Side-chain choices in a minibinder against Helicobacter FabZ

FabZ from Helicobacter is a beta-hydroxyacyl-(acyl-carrier-protein) dehydratase, an enzyme of bacterial fatty acid synthesis. The site considered here combines an exposed strand edge with neighboring helices and loops that carry aromatic, aliphatic and polar side chains.

The target sequence is: MTMDILEIQEYLENRYPFLMIDSILEGEAGKYMVARKNLSINEWYFVGHFPDNPLMPGALQLEAMFNTAALCVMTMPNMKGKKSVISRISNAVFHTSALPGDVLSVRADLLSYKRGVGECKASISCESKCISQVDLTLVIPQDLITLK

The starting design is a 75-residue minibinder with the sequence: SQSARLESDDDDPEADARVRARLRDDLLMLGRVAAATRDPRNIERLIQLIEAVLPGFGPEHQRILRREIARLRRQ

A model of the two together, with the target as the first chain:
């Protein structure tokens, strides 16, 4: 499936400045998503991050990976309109910098979804280089049924 | 190349320490941005992100980040 930014905004409540993906290039609900982030010299954070050395902040890389992982869950049947909450980030690795002019590929794979808890792997790449990667735990509070 | 962040099998403790400090500073910067939007949803979103990464930090970083969470909640 593909999604433009208006379609993404129907599924995610995240907005500027914490919606960090521009479109979905391909994906399958409940399985994986591949998003695009165009990294322009005009990104608001480059004014201070860093003078003479513009680099995308690692914290916003995490946000982009979360946005993409959330779409794996939120595009499943009967999920639209629910909230997604990042619960845990682990095994985060920042390999190389994301720079102005880069077209970032943000991939998330949903490994499991059970009773409101999703486990994902996500990564950011640009062409031949791996930028960063993470393991994510997502929670959909409205689906946290207390069945043991 | 850039170093690992928040644990892993990275064998360079100095690079790990720099990456953790940078991520902390990123989150503090985003706290100021979230507060400036005056949108409670942005503030809540950032608090959630900070809480999600908090276990990957040592005690000193955690204290700093918990103080930022408290500041954001007062917004």
């Amino acid at each position: 499936m593909t999604m433009d930014i208006l379609e993404i905004q129907e599924y995610l409540e995240n907005r500027y400045p914490f919606l960090m993906i521009d479109s979905i290039l391909e994906g399958e609900a409940g399985k994986y998503m591949v998003a695009r982030k165009n990294l322009s010299i005009n990104e608001w954070y480059f004014v201070g991050h860093f003078p003479d050395n513009p680099l995308m902040p690692g914290a916003l890389q995490l946000e982009a990976m979360f946005n993409t992982a959330a779409l794996c869950v939120m595009t499943m049947p009967n999920m639209k309109g629910k909230k997604s909450v990042i619960s845990r980030i682990s095994n985060a690795v920042f390999h190389t910098s994301a720079l102005p002019g880069d077209v970032l590929s943000v991939r998330a794979d949903l490994l499991s979804y059970k009773r409101g808890v999703g486990e994902c792997k996500a990564s950011i790449s640009c062409e031949s280089k791996c930028i960063s990667q993470v393991d994510l735990t997502l929670v959909i509070p409205q689906d946290l049924i207390t069945l043991k | 190349s850039q170093s690992a962040r928040l644990e892993s099998d990275d064998d360079d403790p100095e690079a790990d320490a720099r990456v953790r400090a940078r991520l902390r500073d990123d989150l503090l910067m985003l706290g100021r941005v979230a507060a400036a939007t005056r949108d409670p949803r942005n503030i809540e979103r950032l608090i959630q992100l900070i809480e999600a990464v908090l276990p990957g930090f040592g005690p000193e970083h955690q204290r700093i980040l918990r103080r930022e969470i408290a500041r954001l909640r007062r917004q």

All structures and binding outcomes described here come from computation, not measurement. In the starting model, the binder's short strand lies beside target N91 and A92. Its first helix crosses target F18, W44, H49 and A59, and its second reaches the target strand from V85 to I89. Each mutant is compared with the template, meaning the best design so far.

The L23V mutation, in the binder's first helix, is predicted to diminish binding. Leucine rests against target A59 and L62, whereas valine contacts target F94 instead. The shorter side chain probably cannot reach as far into this nonpolar patch, and its beta branch is less suited to a helix. The template keeps L23.

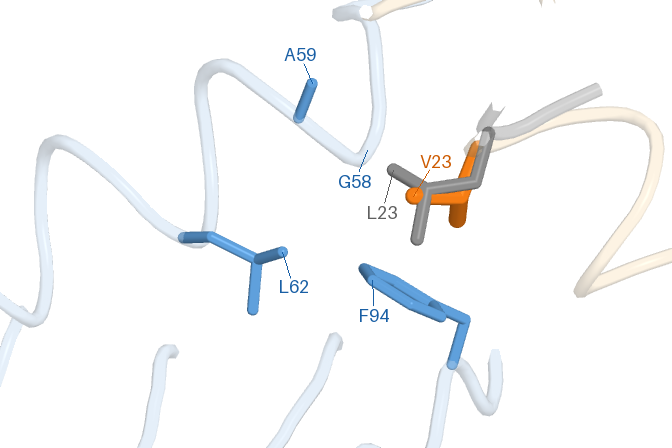
L23V is shown with the old side chain in gray, the new one in orange, and target G58, A59, L62 and F94 in blue. Throughout, dashed lines are the polar contacts of just the one model drawn; the text follows the consensus of the predictions, so the two can differ.

In the binder's strand, L6R is predicted to be neutral. The pose shifts, and a contact with target A92 gives way to packing against target T96 and L99, a hydrogen bond to the S97 backbone and a salt bridge with D102. New polar contacts need not bring a net gain, and the mutation is not kept.

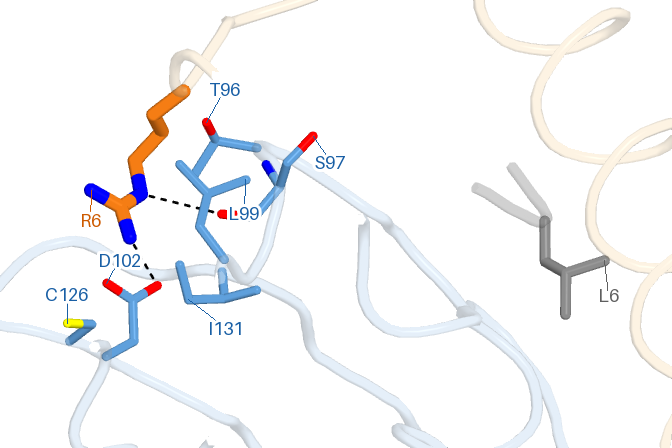
L6R is shown near target T96, S97, L99 and D102, with the old binder laid onto the new pose.

Computed binding goes up with Q48L, in the second helix. Both side chains lie against target V85, so the partner is unchanged. A nonpolar leucine may suit that valine better than an amide does in this template, although the contacts alone do not establish the cause. Q48L is carried forward.

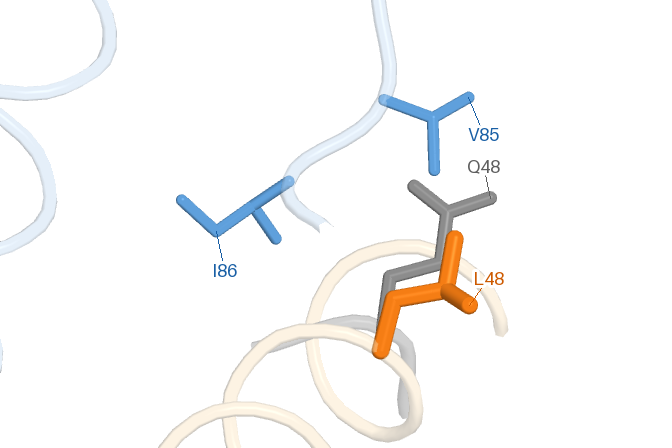
Q48L is shown beside target V85 and I86.

The L30F mutant is predicted to bind far worse. In the template, this first-helix leucine sits among target F18, W44 and L60, but with phenylalanine the binder cannot be placed reliably. The ring may be too bulky for the space, even though its hydrophobic character suits the surroundings.

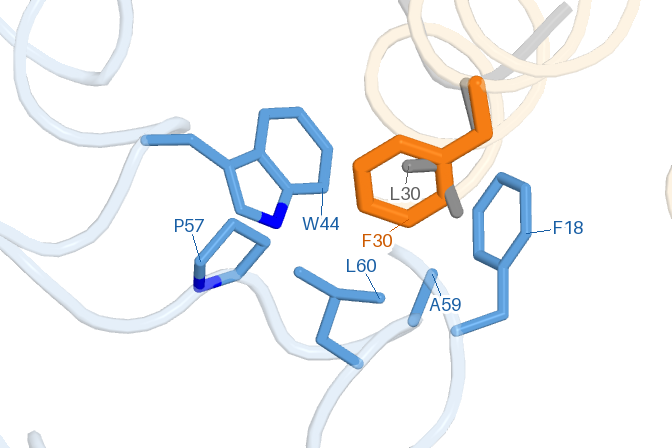
L30F is shown with target F18, W44, P57, A59 and L60.

V19I, also in the first helix, is disfavored by the calculation. Valine packs against target F94, while the larger isoleucine only grazes it, and binder L23 loses its contact with target G58. The extra carbon seems to disturb the local fit.

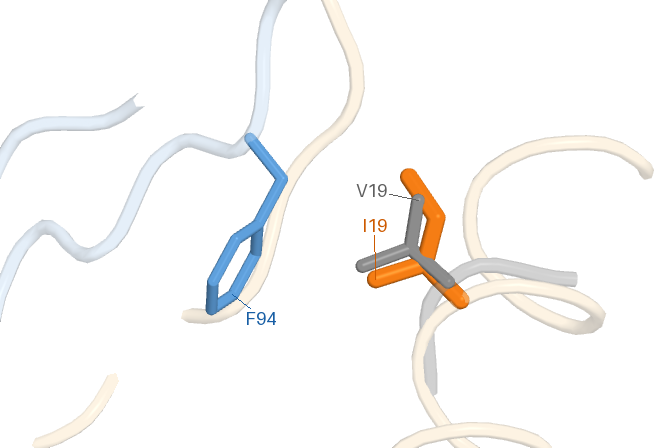
V19I is shown next to target F94.

R5Y, in the loop before the binder's strand, is predicted to be strongly deleterious. Position 5 keeps its main-chain hydrogen bond to target A92, but binder E7 loses its main-chain bond to target F94, and binder L23 leaves target G58. Weaker strand pairing may contribute, though the contacts do not reveal how tyrosine would cause it.

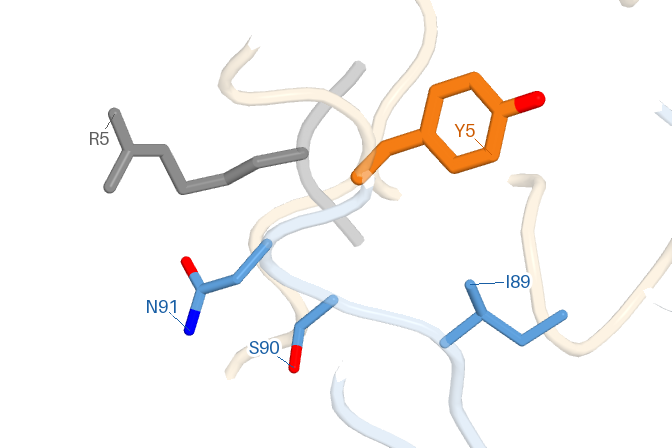
R5Y is shown alongside target I89, S90 and N91.

Computed binding hardly changes with L49F, in the second helix. Leucine only brushes target A59, L62, E63, I86 and I89, and phenylalanine packs more fully against all of these but A59. Binder A52 gains a contact with target S87, while binder E7 loses its main-chain bond to target F94. The gains and the loss may cancel, and L49 stays.

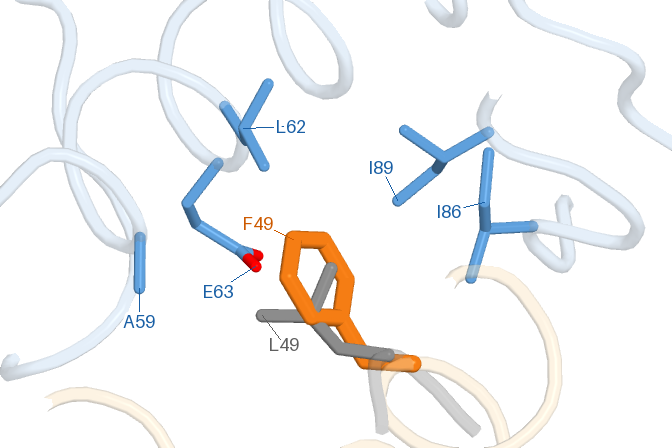
L49F is shown among target A59, L62, E63, I86 and I89.

The first-helix mutation D26M is predicted to diminish binding greatly. Aspartate hydrogen bonds to target H49 and to the backbone of target G58 and A59, while lying against P57 and A59. The methionine mutant has no dependable bound arrangement. A thioether is a poor substitute for carboxylate oxygens, which suggests that these hydrogen bonds help anchor the helix.

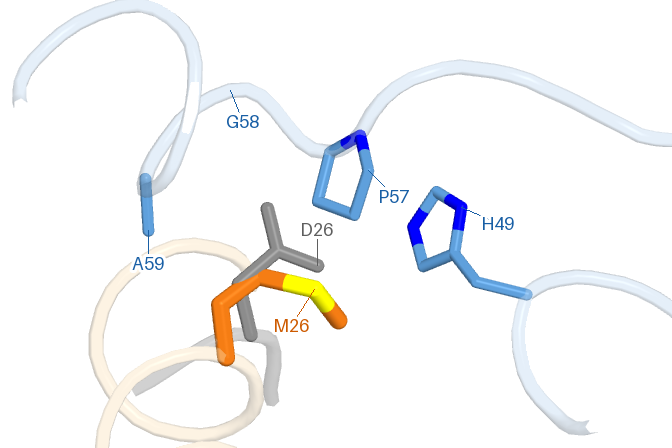
D26M is shown with target H49, P57, G58 and A59.

At the same position, D26E is predicted to boost binding. Glutamate preserves the hydrogen bonds to target H49, G58 and A59, and now packs against H49 as well as P57. Binder R5 gains a main-chain bond to target N91, although binder L23, M29 and V33 lose contact with target L62, P57 and P17, respectively. The added methylene plausibly lets the carboxylate hold its partners while the binder settles a little differently. The template now carries D26E+Q48L.

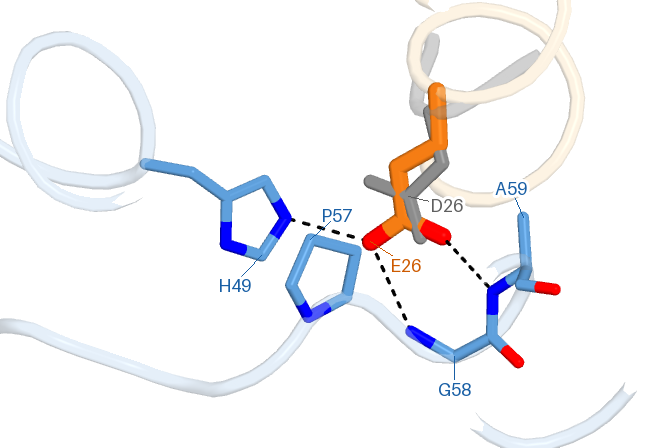
D26E is shown with target H49, P57, G58 and A59.

With L49Q, computed binding goes down sharply. In place of leucine's light contacts, glutamine hydrogen bonds to the backbone of target A59 and touches target F66, while binder A52 loses its main-chain bond to target I89. The new bond probably repays neither that loss nor the cost of removing an amide from water into largely nonpolar surroundings.

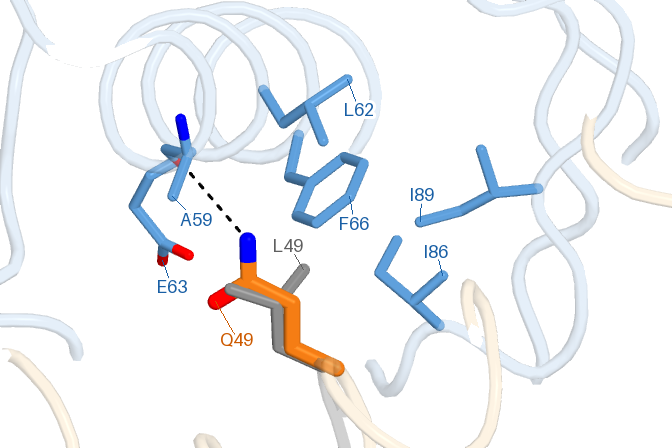
L49Q is shown among target A59, L62, E63, F66, I86 and I89.

R22Q, in the first helix, is neither favored nor disfavored by the calculation. Arginine and glutamine both lean on target F50, so the positive charge appears dispensable for this contact. The template retains R22.

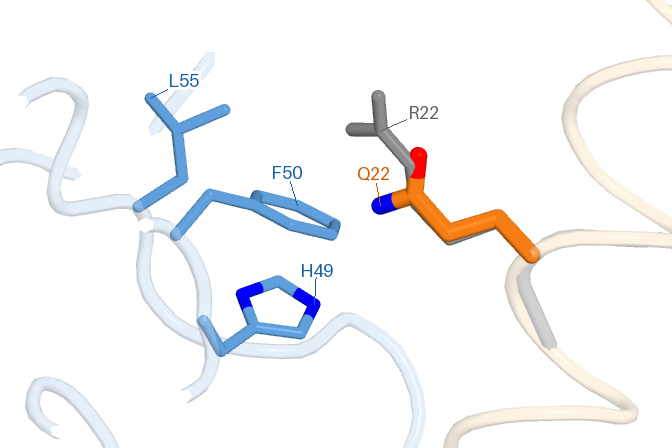
R22Q is shown near target H49, F50 and L55.

The L30I mutant is predicted to bind about as well as the template. Isoleucine keeps leucine's contacts with target F18, W44 and L60. Nearby, binder M29 gains target H49 and binder V33 gains target Y16 and P17, while binder T37 loses P17. An aliphatic side chain of equal volume seems acceptable here, but it offers no advantage and is not adopted.

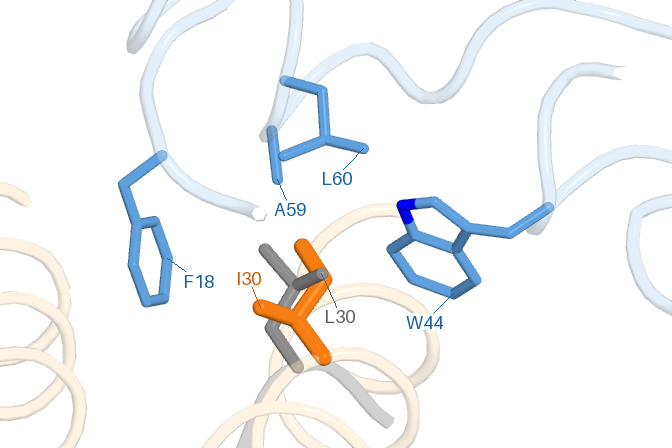
L30I is shown with target F18, W44, A59 and L60.

The reversion L48Q is predicted to be neutral. Either residue again contacts target V85. Leucine's earlier advantage is thus not evident in a template containing E26, and the contacts do not explain why. The value of a mutation can depend on the rest of the sequence. L48 remains in the template.

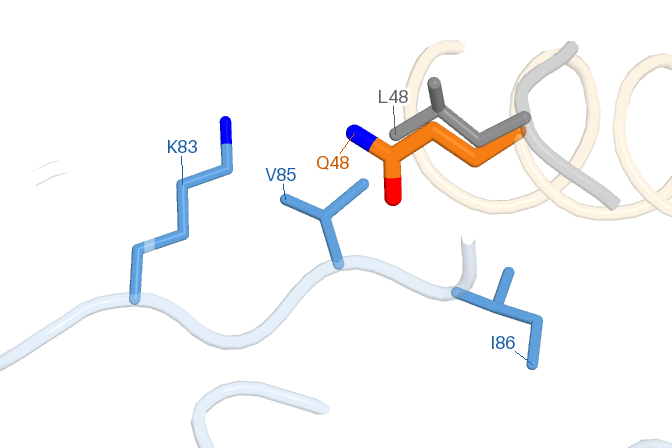
L48Q is shown beside target K83, V85 and I86.

S8G, in the binder's strand, leaves computed binding essentially unchanged. Serine makes only glancing contact with target V93 and F94, and glycine has no persistent partner. This side chain apparently contributes little to the interface, and the template is left as it is.

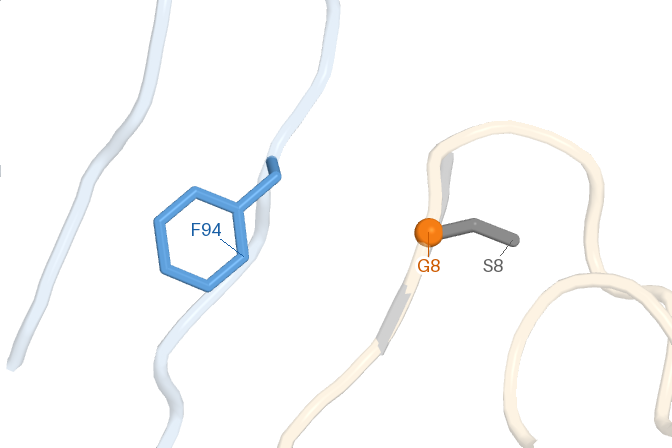
S8G is shown next to target F94.

The calculation strongly disfavors L30Y. Tyrosine still meets target F18, W44 and L60 and adds A59, but binder M29 comes away from target W44 and binder A52 loses its main-chain bond to target I89. Together with L30F, this suggests that making room for a ring at position 30 disrupts other parts of the interface.

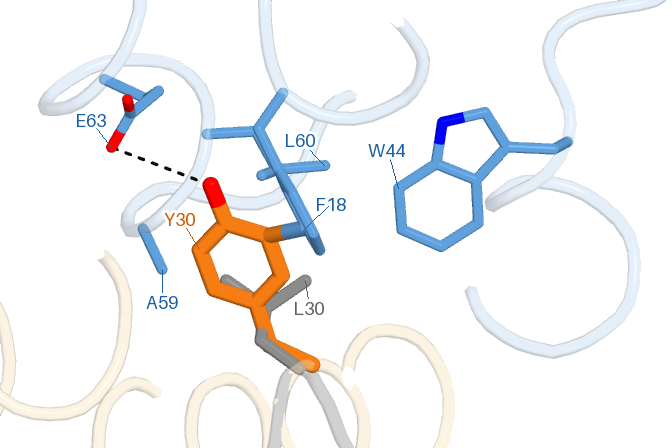
L30Y is shown with target F18, W44, A59, L60 and E63.

L30S is predicted to bind much worse. No reliable pose emerges, and serine is presumably too small and polar to replace leucine against target F18, W44 and L60. Position 30 therefore appears to need hydrophobic bulk within a narrow range of sizes.

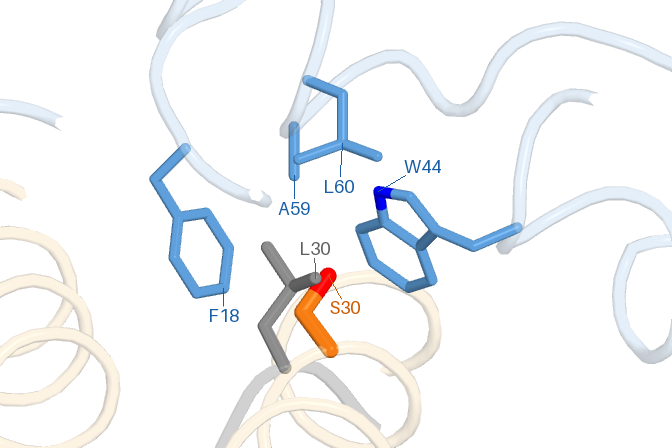
L30S is shown with target F18, W44, A59 and L60.

Computed binding goes down with L23F. Phenylalanine touches the same target residues as the template's leucine, G58, A59 and F94, but the binder's N-terminal segment rearranges. Binder S3 gains a hydrogen bond and packing with target H95, and binder A4 pairs with the backbone of target F94. Meanwhile, main-chain bonds are lost from binder R5 to target N91 and A92, and from binder E7 to target A92. The ring may push the strand into a less favorable pairing, making phenylalanine too large where valine is too short.

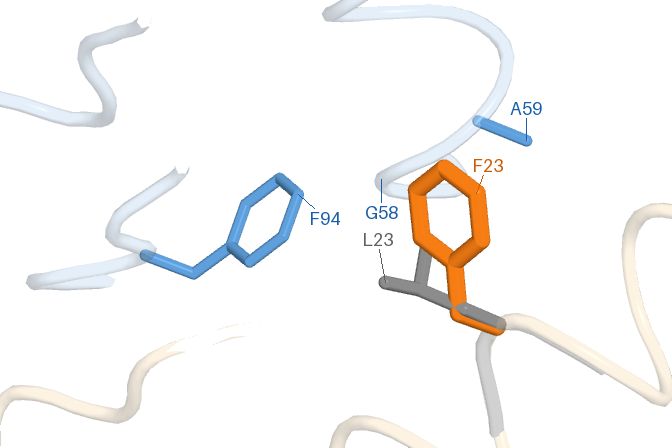
L23F is shown with target G58, A59 and F94.

L49R is predicted to be highly deleterious. The binder adopts a different pose, in which arginine forms a salt bridge with target E63 and lies against target F18, E63 and F66. As with glutamine, a polar group seems poorly tolerated in the space leucine occupies, and a salt bridge in another pose does not compensate.

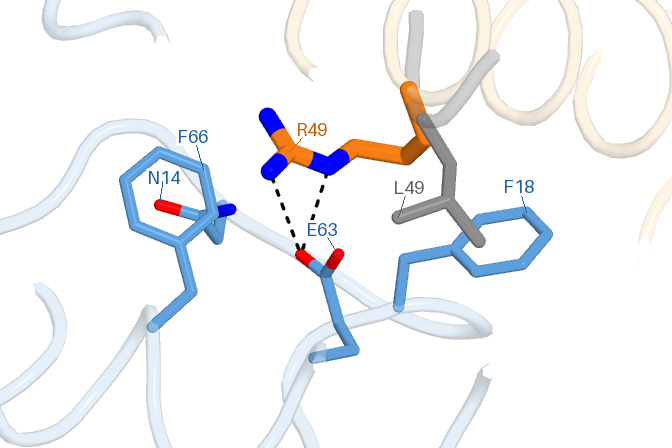
L49R is shown near target N14, F18, E63 and F66, with the old binder laid onto the new pose.

The best design overall is D26E+Q48L, which is predicted to bind far better than the starting design and has a confidently modelled interface. Its sequence is: SQSARLESDDDDPEADARVRARLRDELLMLGRVAAATRDPRNIERLILLIEAVLPGFGPEHQRILRREIARLRRQ

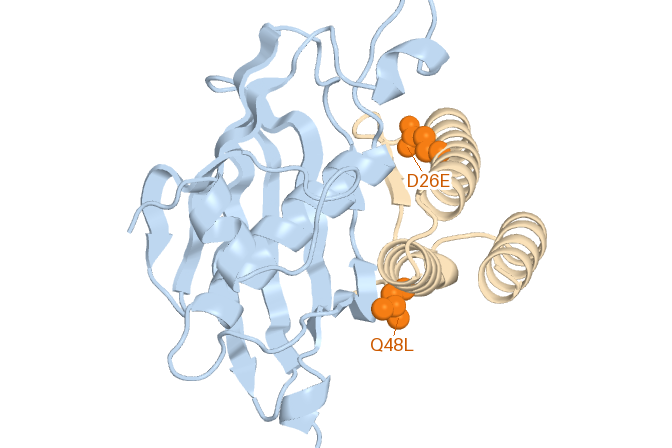
The whole final complex is shown with the target in pale blue, the binder in pale orange and the D26E+Q48L side chains as orange spheres.

The predictions favor a binder with a polar anchor beside closely fitted aliphatic packing. At binder position 26 they favor a carboxylate, glutamate over aspartate, directed at target H49 and the backbone of target G58 and A59; methionine fares very poorly. Binder position 30 calls for leucine or isoleucine against target F18, W44 and L60, avoiding both aromatic rings and serine. Leucine is preferred to valine or phenylalanine at binder position 23, and valine to isoleucine at position 19, both near target F94.

In the second helix, the calculations favor keeping position 49 hydrophobic, as leucine or phenylalanine, even when glutamine or arginine offers a new polar bond. Leucine at binder position 48 suits target V85, though its computed advantage depends on the background. Binder positions 6, 8 and 22 tolerate the substitutions tried.

The predictions also favor preserving the main-chain pairing of binder R5, E7 and D9 along target N91, A92 and F94, and of binder A52 with target I89. Several disfavored mutants, including R5Y, lose part of this pairing away from the mutated residue, so a side chain is best judged by its modelled effect on the whole interface.